Q: The target is a DUF4362 domain-containing protein from Paenibacillus: MMRKAAIIALALLLLTACGRVGDSGQTDGSGKSQGAGDDFPKVTEPYNPDRAIENGDVVNVHGKYSNLEKWNQFVTHVKEKQAGRMNVRITQYTIEGDPIFYELTYDGKQIYYTFDNSMDAFGSDLGRPSTTCEGLDTKQNDQGQSYVVLTGCVDQKTADTFYFAADAK

The starting minibinder is: GIEVEIYDDEDFKIKVIKLKETGFVNIRIFDKETDKKGFIIFDEDGEILESFNAKEFMKLNDKKGKLFKELIEKYMNQ

Predicted structure:
């Protein structure tokens, strides 16, 4: 018989601090996501879905989506080659509650994509690889759902980590 | 509670992750040669909640494709 510890964890958020790096450098933080500091709201631990939603992330919790309109705006912006930068972070949760991040920055010409599975306890090949891509396209998955792929990417291994199966609405 | 089974081969790794509280199962596969990843998540009734590259891996007639299919069938029917 196993005892379930229902830990109603009061947030043990370590908003730990910046090192004493003296130049305009980013804090190489105590956080798990290295890229969240400049282009996206900070990822604080624990990074639960409510916090991700409040930060404006496009959030997926095993098929339940939030802030999906921001994704649709990003896709339209890029496909129509609109001027101006636009950022979107997609945060998709594992069944055990770990976030995986898909960060996209469009600069008016190309997409900068960072995949970050560093907080995924059961992930393989943990890290935060990045690539640049020329655009995006729409395909159908095994179940007939539309999903977006990145196209014209410099590093195909990083590009192949990208998936987000919500219908563009 | 989480139950985990790991199948670590020279060419691939499969992880079966079961969340006891909900009965949800996530079966994750990693191809060590190509660095390609896939997964499938289903609920306690065997309904698929989400998948990525699962069909592509299940089509393979090698050791990793056969084991991936076998594990999906095993855990979908529990």
């Amino acid at each position: 018989m196993m005892r379930k510890a229902a830990i109603i964890a009061l947030a043990l958020l370590l908003l730990t601090a910046c090192g004493r790096v003296g130049d305009s450098g980013q804090t190489d933080g105590s956080g798990k996501s290295q890229g969240a500091g400049d282009d996206f709201p900070k990822v604080t631990e624990p990074y639960n879905p409510d916090r991700a939603i409040e930060n404006g992330d496009v959030v997926n919790v095993h098929g339940k989506y939030s802030n999906l309109e921001k994704w649709n705006q990003f896709v339209t912006h890029v496909k129509e080659k609109q001027a101006g930068r636009m950022n979107v972070r997609i945060t998709q949760y594992t069944i055990e509650g770990d976030p995986i991040f898909y960060e996209l920055t469009y600069d008016g010409k190309q997409i900068y994509y960072t995949f970050d599975n560093s907080m995924d306890a059961f992930g393989s090949d943990l890290g935060r690889p990045s690539t640049t891509c020329e655009g995006l396209d729409t395909k159908q998955n095994d179940q007939g759902q539309s999903y977006v792929v990145l196209t014209g990417c410099v590093d195909q291994k990083t590009a192949d980590t990208f998936y987000f199966a919500a219908d563009a609405k | 509670g989480i139950e985990v089974e790991i199948y670590d081969d020279e060419d691939f790794k499969i992880k079966v992750i079961k969340l006891k509280e909900t009965g949800f199962v996530n079966i994750r596969i990693f191809d060590k040669e190509t660095d390609k990843k896939g997964f499938i998540i289903f609920d306690e009734d065997g309904e698929i909640l989400e998948s990525f590259n699962a069909k592509e891996f299940m089509k393979l007639n090698d050791k990793k494709g056969k084991l991936f299919k076998e594990l999906i069938e095993k855990y979908m029917n529990q």

A: All structures and binding outcomes here are computed, not measured.

Q: What does the binder change E50R do to target engagement?

A: It probably weakens it greatly. In the parent sequence, the best design so far, E50 on strand 5 hydrogen bonds to the target's N60 and Y163. The mutant has no reliable pose, perhaps because a longer, positive side chain cannot replace that acceptor.

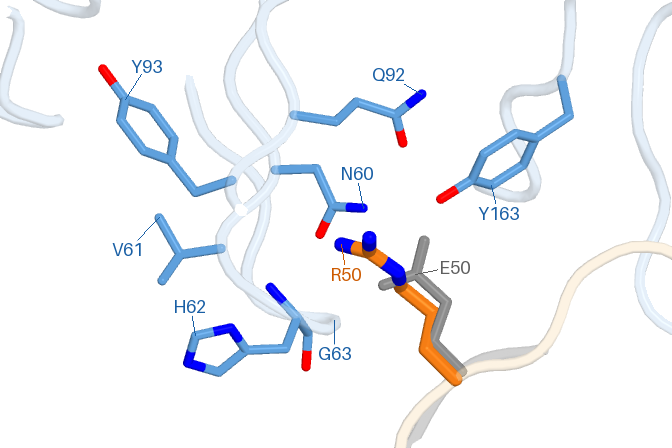
E50R overlaid on the parent's pose near target N60 and Y163, with the old side chain gray, the new one orange and target residues blue. Throughout, dashed lines are the polar contacts of just the one model drawn; the text goes by what most predictions agree on, which may be fewer bonds.

Q: Should I worry about F52L?

A: Yes, binding is predicted to worsen sharply. Binder F52, also on strand 5, rests against target Y163. With leucine no convincing complex forms, suggesting that this contact needs a broad aromatic face.

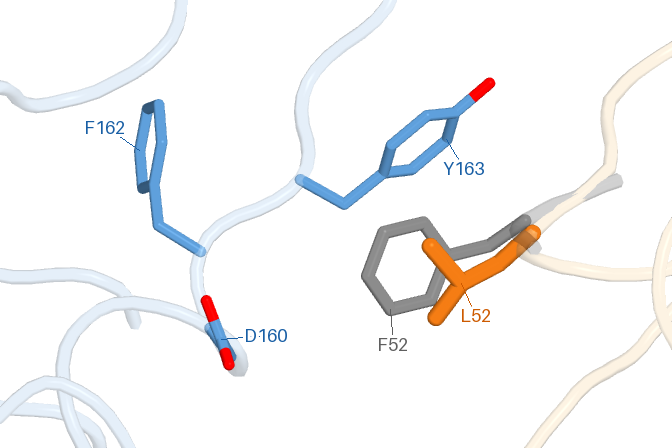
F52L beside target D160, F162 and Y163.

Q: Does E21M gain or lose affinity?

A: It is predicted to lose a great deal, with no dependable pose. Binder E21 sits in a loop without lasting target contact, so the contacts don't explain this.

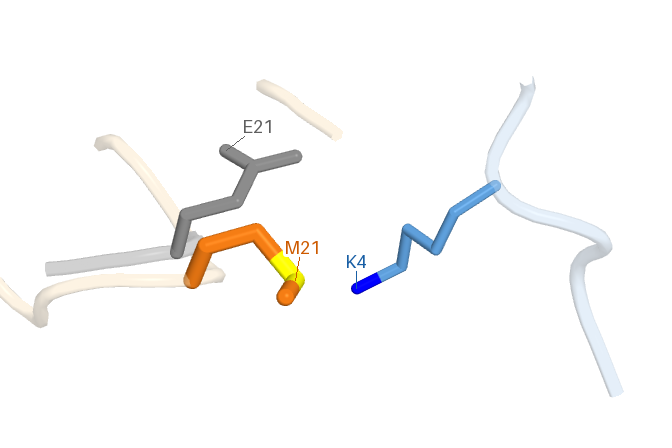
E21M overlaid on the parent's pose near target K4.

Q: Does E56V make a weaker binder?

A: Yes, far weaker in the prediction. E56, on the binder's first helix, has no stable target contact, yet the mutant's placement becomes uncertain. Valine suits helices poorly, but that is only a guess at the cause.

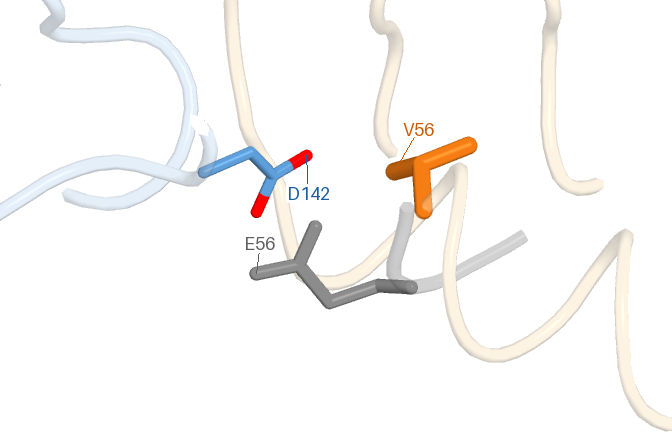
E56V overlaid on the parent's pose near target D142.

Q: What is the consequence of N26W?

A: Probably much weaker engagement. Binder N26, on strand 3, lies against target I95. The mutant finds no clear pose, possibly because tryptophan crowds a spot that binder I17, L19, F24 and I41 already surround.

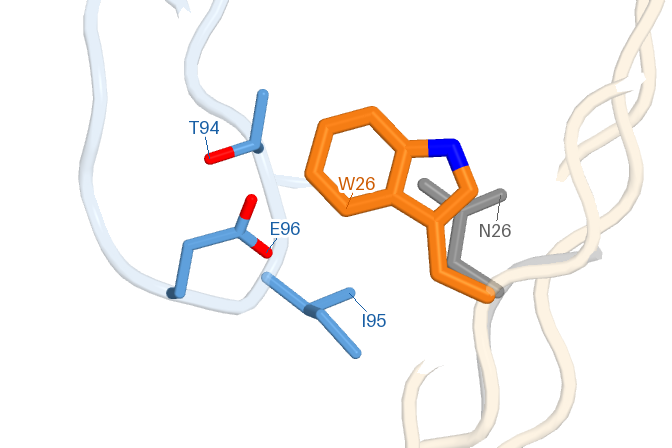
N26W overlaid on the parent's pose near target T94, I95 and E96.

Q: Is K55V a cause for concern?

A: No, it should enhance binding, and it joins the parent sequence. Binder K55, on the first helix, touches target D142, whereas valine holds no steady contact. The lysine is evidently dispensable, though the contacts leave the gain unexplained.

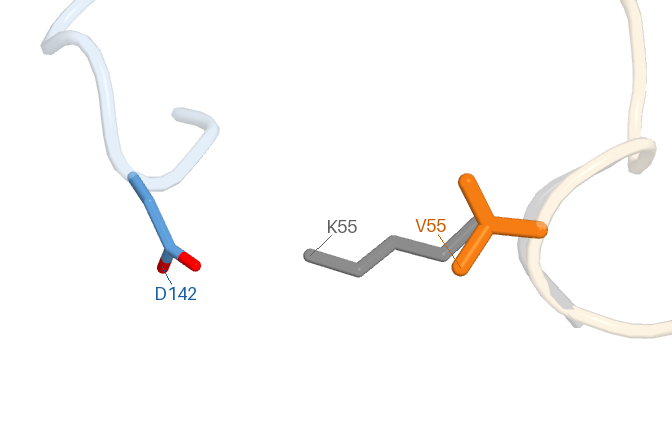
K55V beside target D142.

Q: Do K15F, V25I and R28Y together raise or lower affinity?

A: They lower predicted affinity steeply, leaving no trustworthy pose. In the parent, K15 on strand 2 hydrogen bonds to the target's F122 backbone, V25 grazes target I95, and R28 forms a salt bridge with target D120. Losing those polar links may matter, but no single change can be blamed.

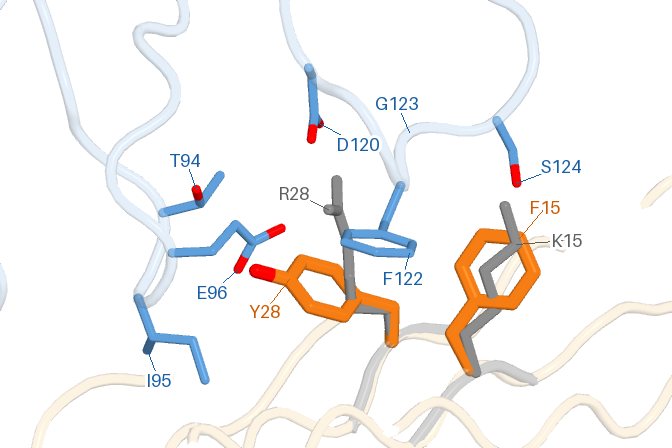
R28Y and K15F overlaid on the parent's pose near target D120 and F122.

Q: Is the mutant with D35T, K36Q and I41L a weaker binder?

A: No, it is predicted to be far stronger, and all three strand 4 changes are carried forward. Binder D35 has a salt bridge to target K157 but sits near the like-charged D125. Neutral threonine still touches K157 and presumably relieves the repulsion. Q36 hydrogen bonds to target D160, which lysine only brushes, and L41 adds target H62 to the existing I95 contact. The pose also shifts, pairing binder V4 and I6 with the backbone of target I8 and A5. The credit belongs to the set.

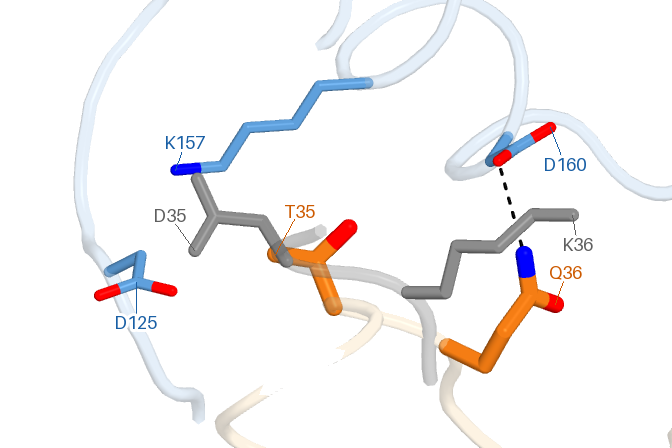
D35T and K36Q beside target D125, K157 and D160.

Q: How do I6V, Y7S and E50L affect engagement?

A: They probably weaken it. The smaller strand 1 residues give up binder I6's pairing with target A5 and Y7's packing against target M2 and K4. L50 touches target G63 and A168 but cannot hydrogen bond to N60. The shifted pose gains a salt bridge from binder K37 to target D160, apparently too little compensation.

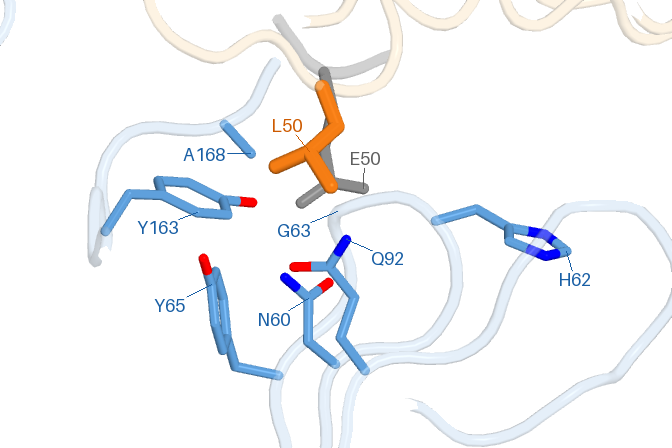
E50L near target N60, G63 and A168.

Q: Might E3R, V4N and E50D harm binding?

A: Yes, it is predicted to worsen. Binder D50 keeps the hydrogen bond to target N60 and adds one to the G63 backbone. However, R3 loses a faint contact with target I8, and N4 stays against target F122 but no longer pairs with I8. More strand 1 pairing disappears as the pose moves, which may be the cost.

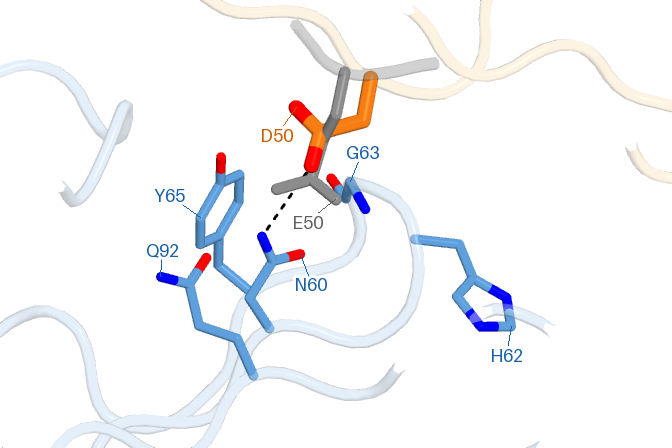
E50D near target N60, H62 and G63.

Q: Is affinity gained or lost with K15Q, E56K and K59H?

A: Neither, by prediction, so the parent sequence stays. Binder Q15 preserves lysine's packing and backbone hydrogen bond with target F122. K56 drops a marginal contact with target N141, and H59 loses the salt bridge to target D142. The pose shifts and some strand 1 pairing goes, perhaps offset by new contacts from binder K13 to target S124 and binder F24 to target H62.

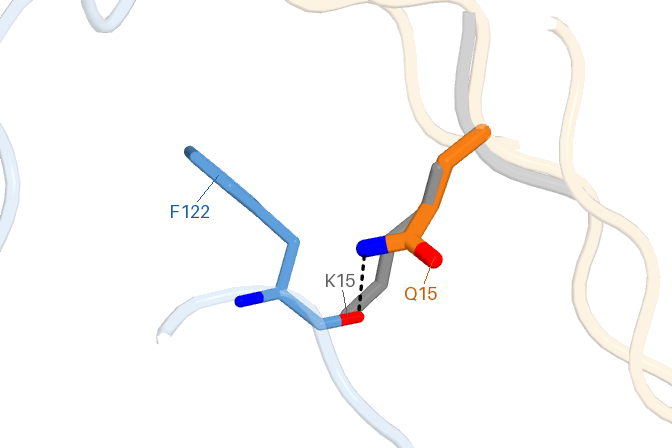
K15Q beside target F122, with the parent overlaid on the new pose.

Q: Do D8L, K15F and K18D weaken the binder?

A: Yes, severely in the model, with no settled pose. Binder D8 has a backbone hydrogen bond and a salt bridge with target R3, while K18 only skims target I95. Leucine cannot form that bridge, and phenylalanine's side chain cannot hydrogen bond to target F122. Both mutants containing K15F fare badly, though neither isolates it.

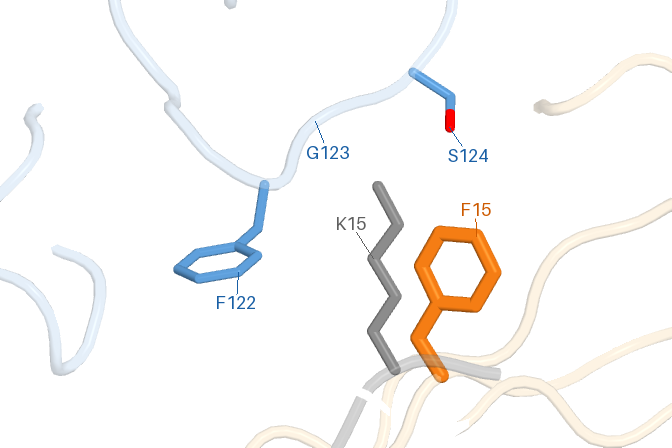
K15F near target F122, G123 and S124.

Q: What does F52Y mean for engagement?

A: Probably weaker engagement. Binder F52 now lies against both Y147 and Y163 of the target, but tyrosine keeps only Y163, and some strand 1 contacts vanish too. The ring seems to save the pose, unlike leucine earlier, while the hydroxyl may fit poorly.

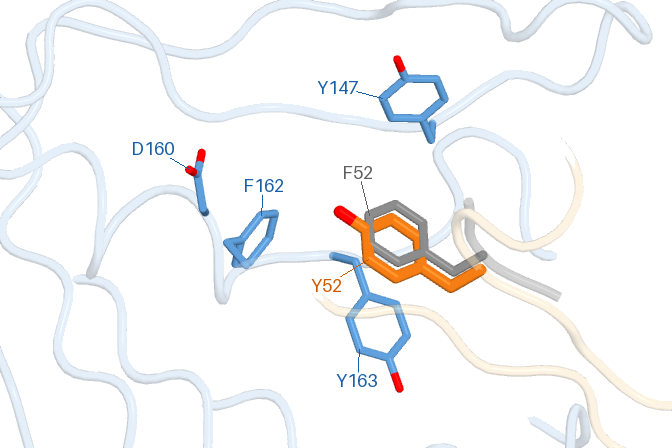
F52Y near target Y147 and Y163.

Q: Should N26M, Q36K and L49T worry me?

A: Yes, predicted binding falls a long way. Binder M26 still touches target I95, but K36 trades the hydrogen bond to target D160 for a glancing contact, and T49 loses a light touch on target H62. Some strand 1 contacts also go. This fits a useful role for Q36 without proving it.

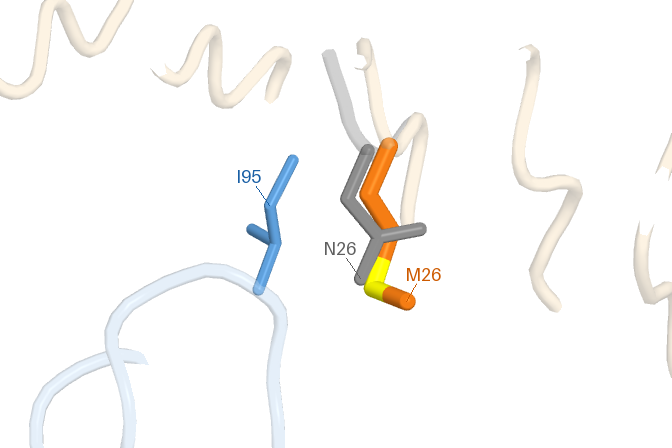
N26M beside target I95.

Q: Does R28H lose or gain affinity?

A: It loses heavily in the prediction. Binder R28's salt bridge with target D120 disappears, and histidine makes no lasting contact. The pose shifts, and binder K15 stops packing against target F122. Shorter and mostly uncharged, histidine probably cannot replace arginine as an anchor.

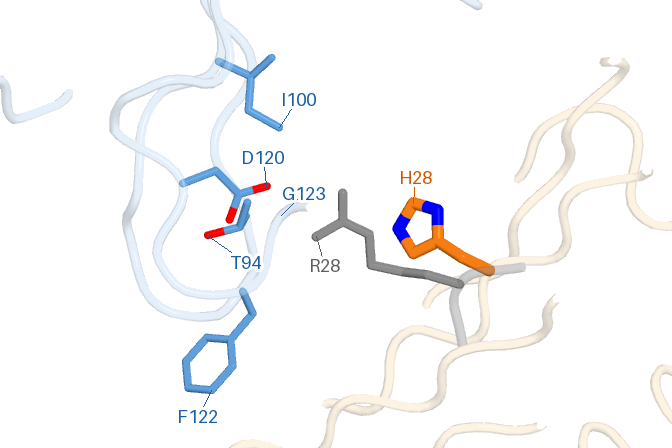
R28H near target D120 and F122.

Q: Do T35Q, L49Y and K63F give a weaker binder?

A: Yes, one predicted to be much weaker, without a credible pose. In the parent, T35 contacts target K157, L49 brushes target H62, and K63, on the second helix, meets target M2. The bulkier replacements may crowd these sites, but their effects cannot be separated.

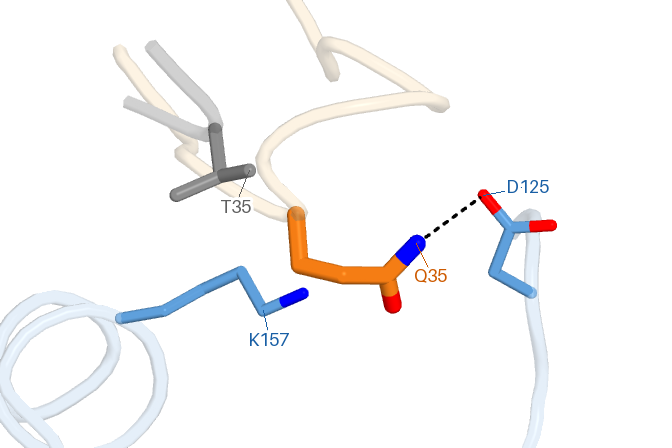
T35Q near target D125 and K157.

Q: Which design is best overall?

A: The one carrying K55V, D35T, K36Q and I41L. It has a confidently modelled interface and is predicted to bind far better than the start: GIEVEIYDDEDFKIKVIKLKETGFVNIRIFDKETTQKGFILFDEDGEILESFNAVEFMKLNDKKGKLFKELIEKYMNQ

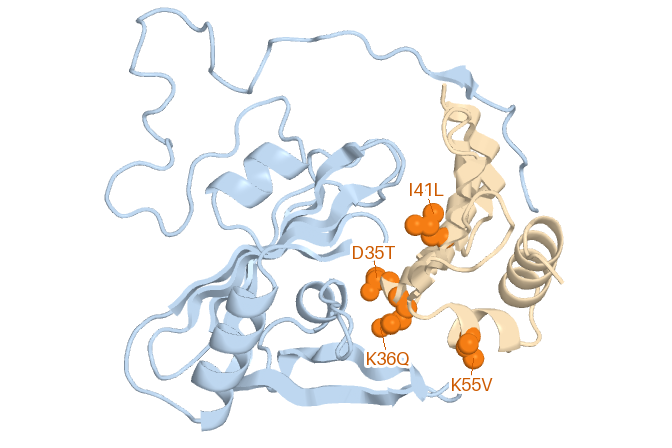
The final complex, with the target pale blue, the binder pale orange and the changed side chains as orange spheres.

Q: What does this target want from a binder?

A: The predictions favor a sheet face with hydrophobic side chains at binder positions 2, 4, 17, 19, 24 and 41, covering target I95 and F122. Single changes argue most clearly for arginine at 28 against target D120, phenylalanine at 52 against target Y147 and Y163, and an acceptor such as glutamate at 50 near target N60.

Combined changes suggest a hydrogen bond donor at binder 15 for the target's F122 backbone, a small neutral residue at 35 near target D125 and K157, and glutamine at 36 for target D160. Valine is favored over lysine at binder 55. Strand 1 pairing with the target's N-terminal segment accompanies the best design, although one mutant loses part of it at no predicted cost.

The predictions discourage tryptophan at binder 26, arginine at 50, histidine at 28, and leucine or tyrosine at 52. They also warn against assuming that positions without contacts are free to change, as E21M and E56V show.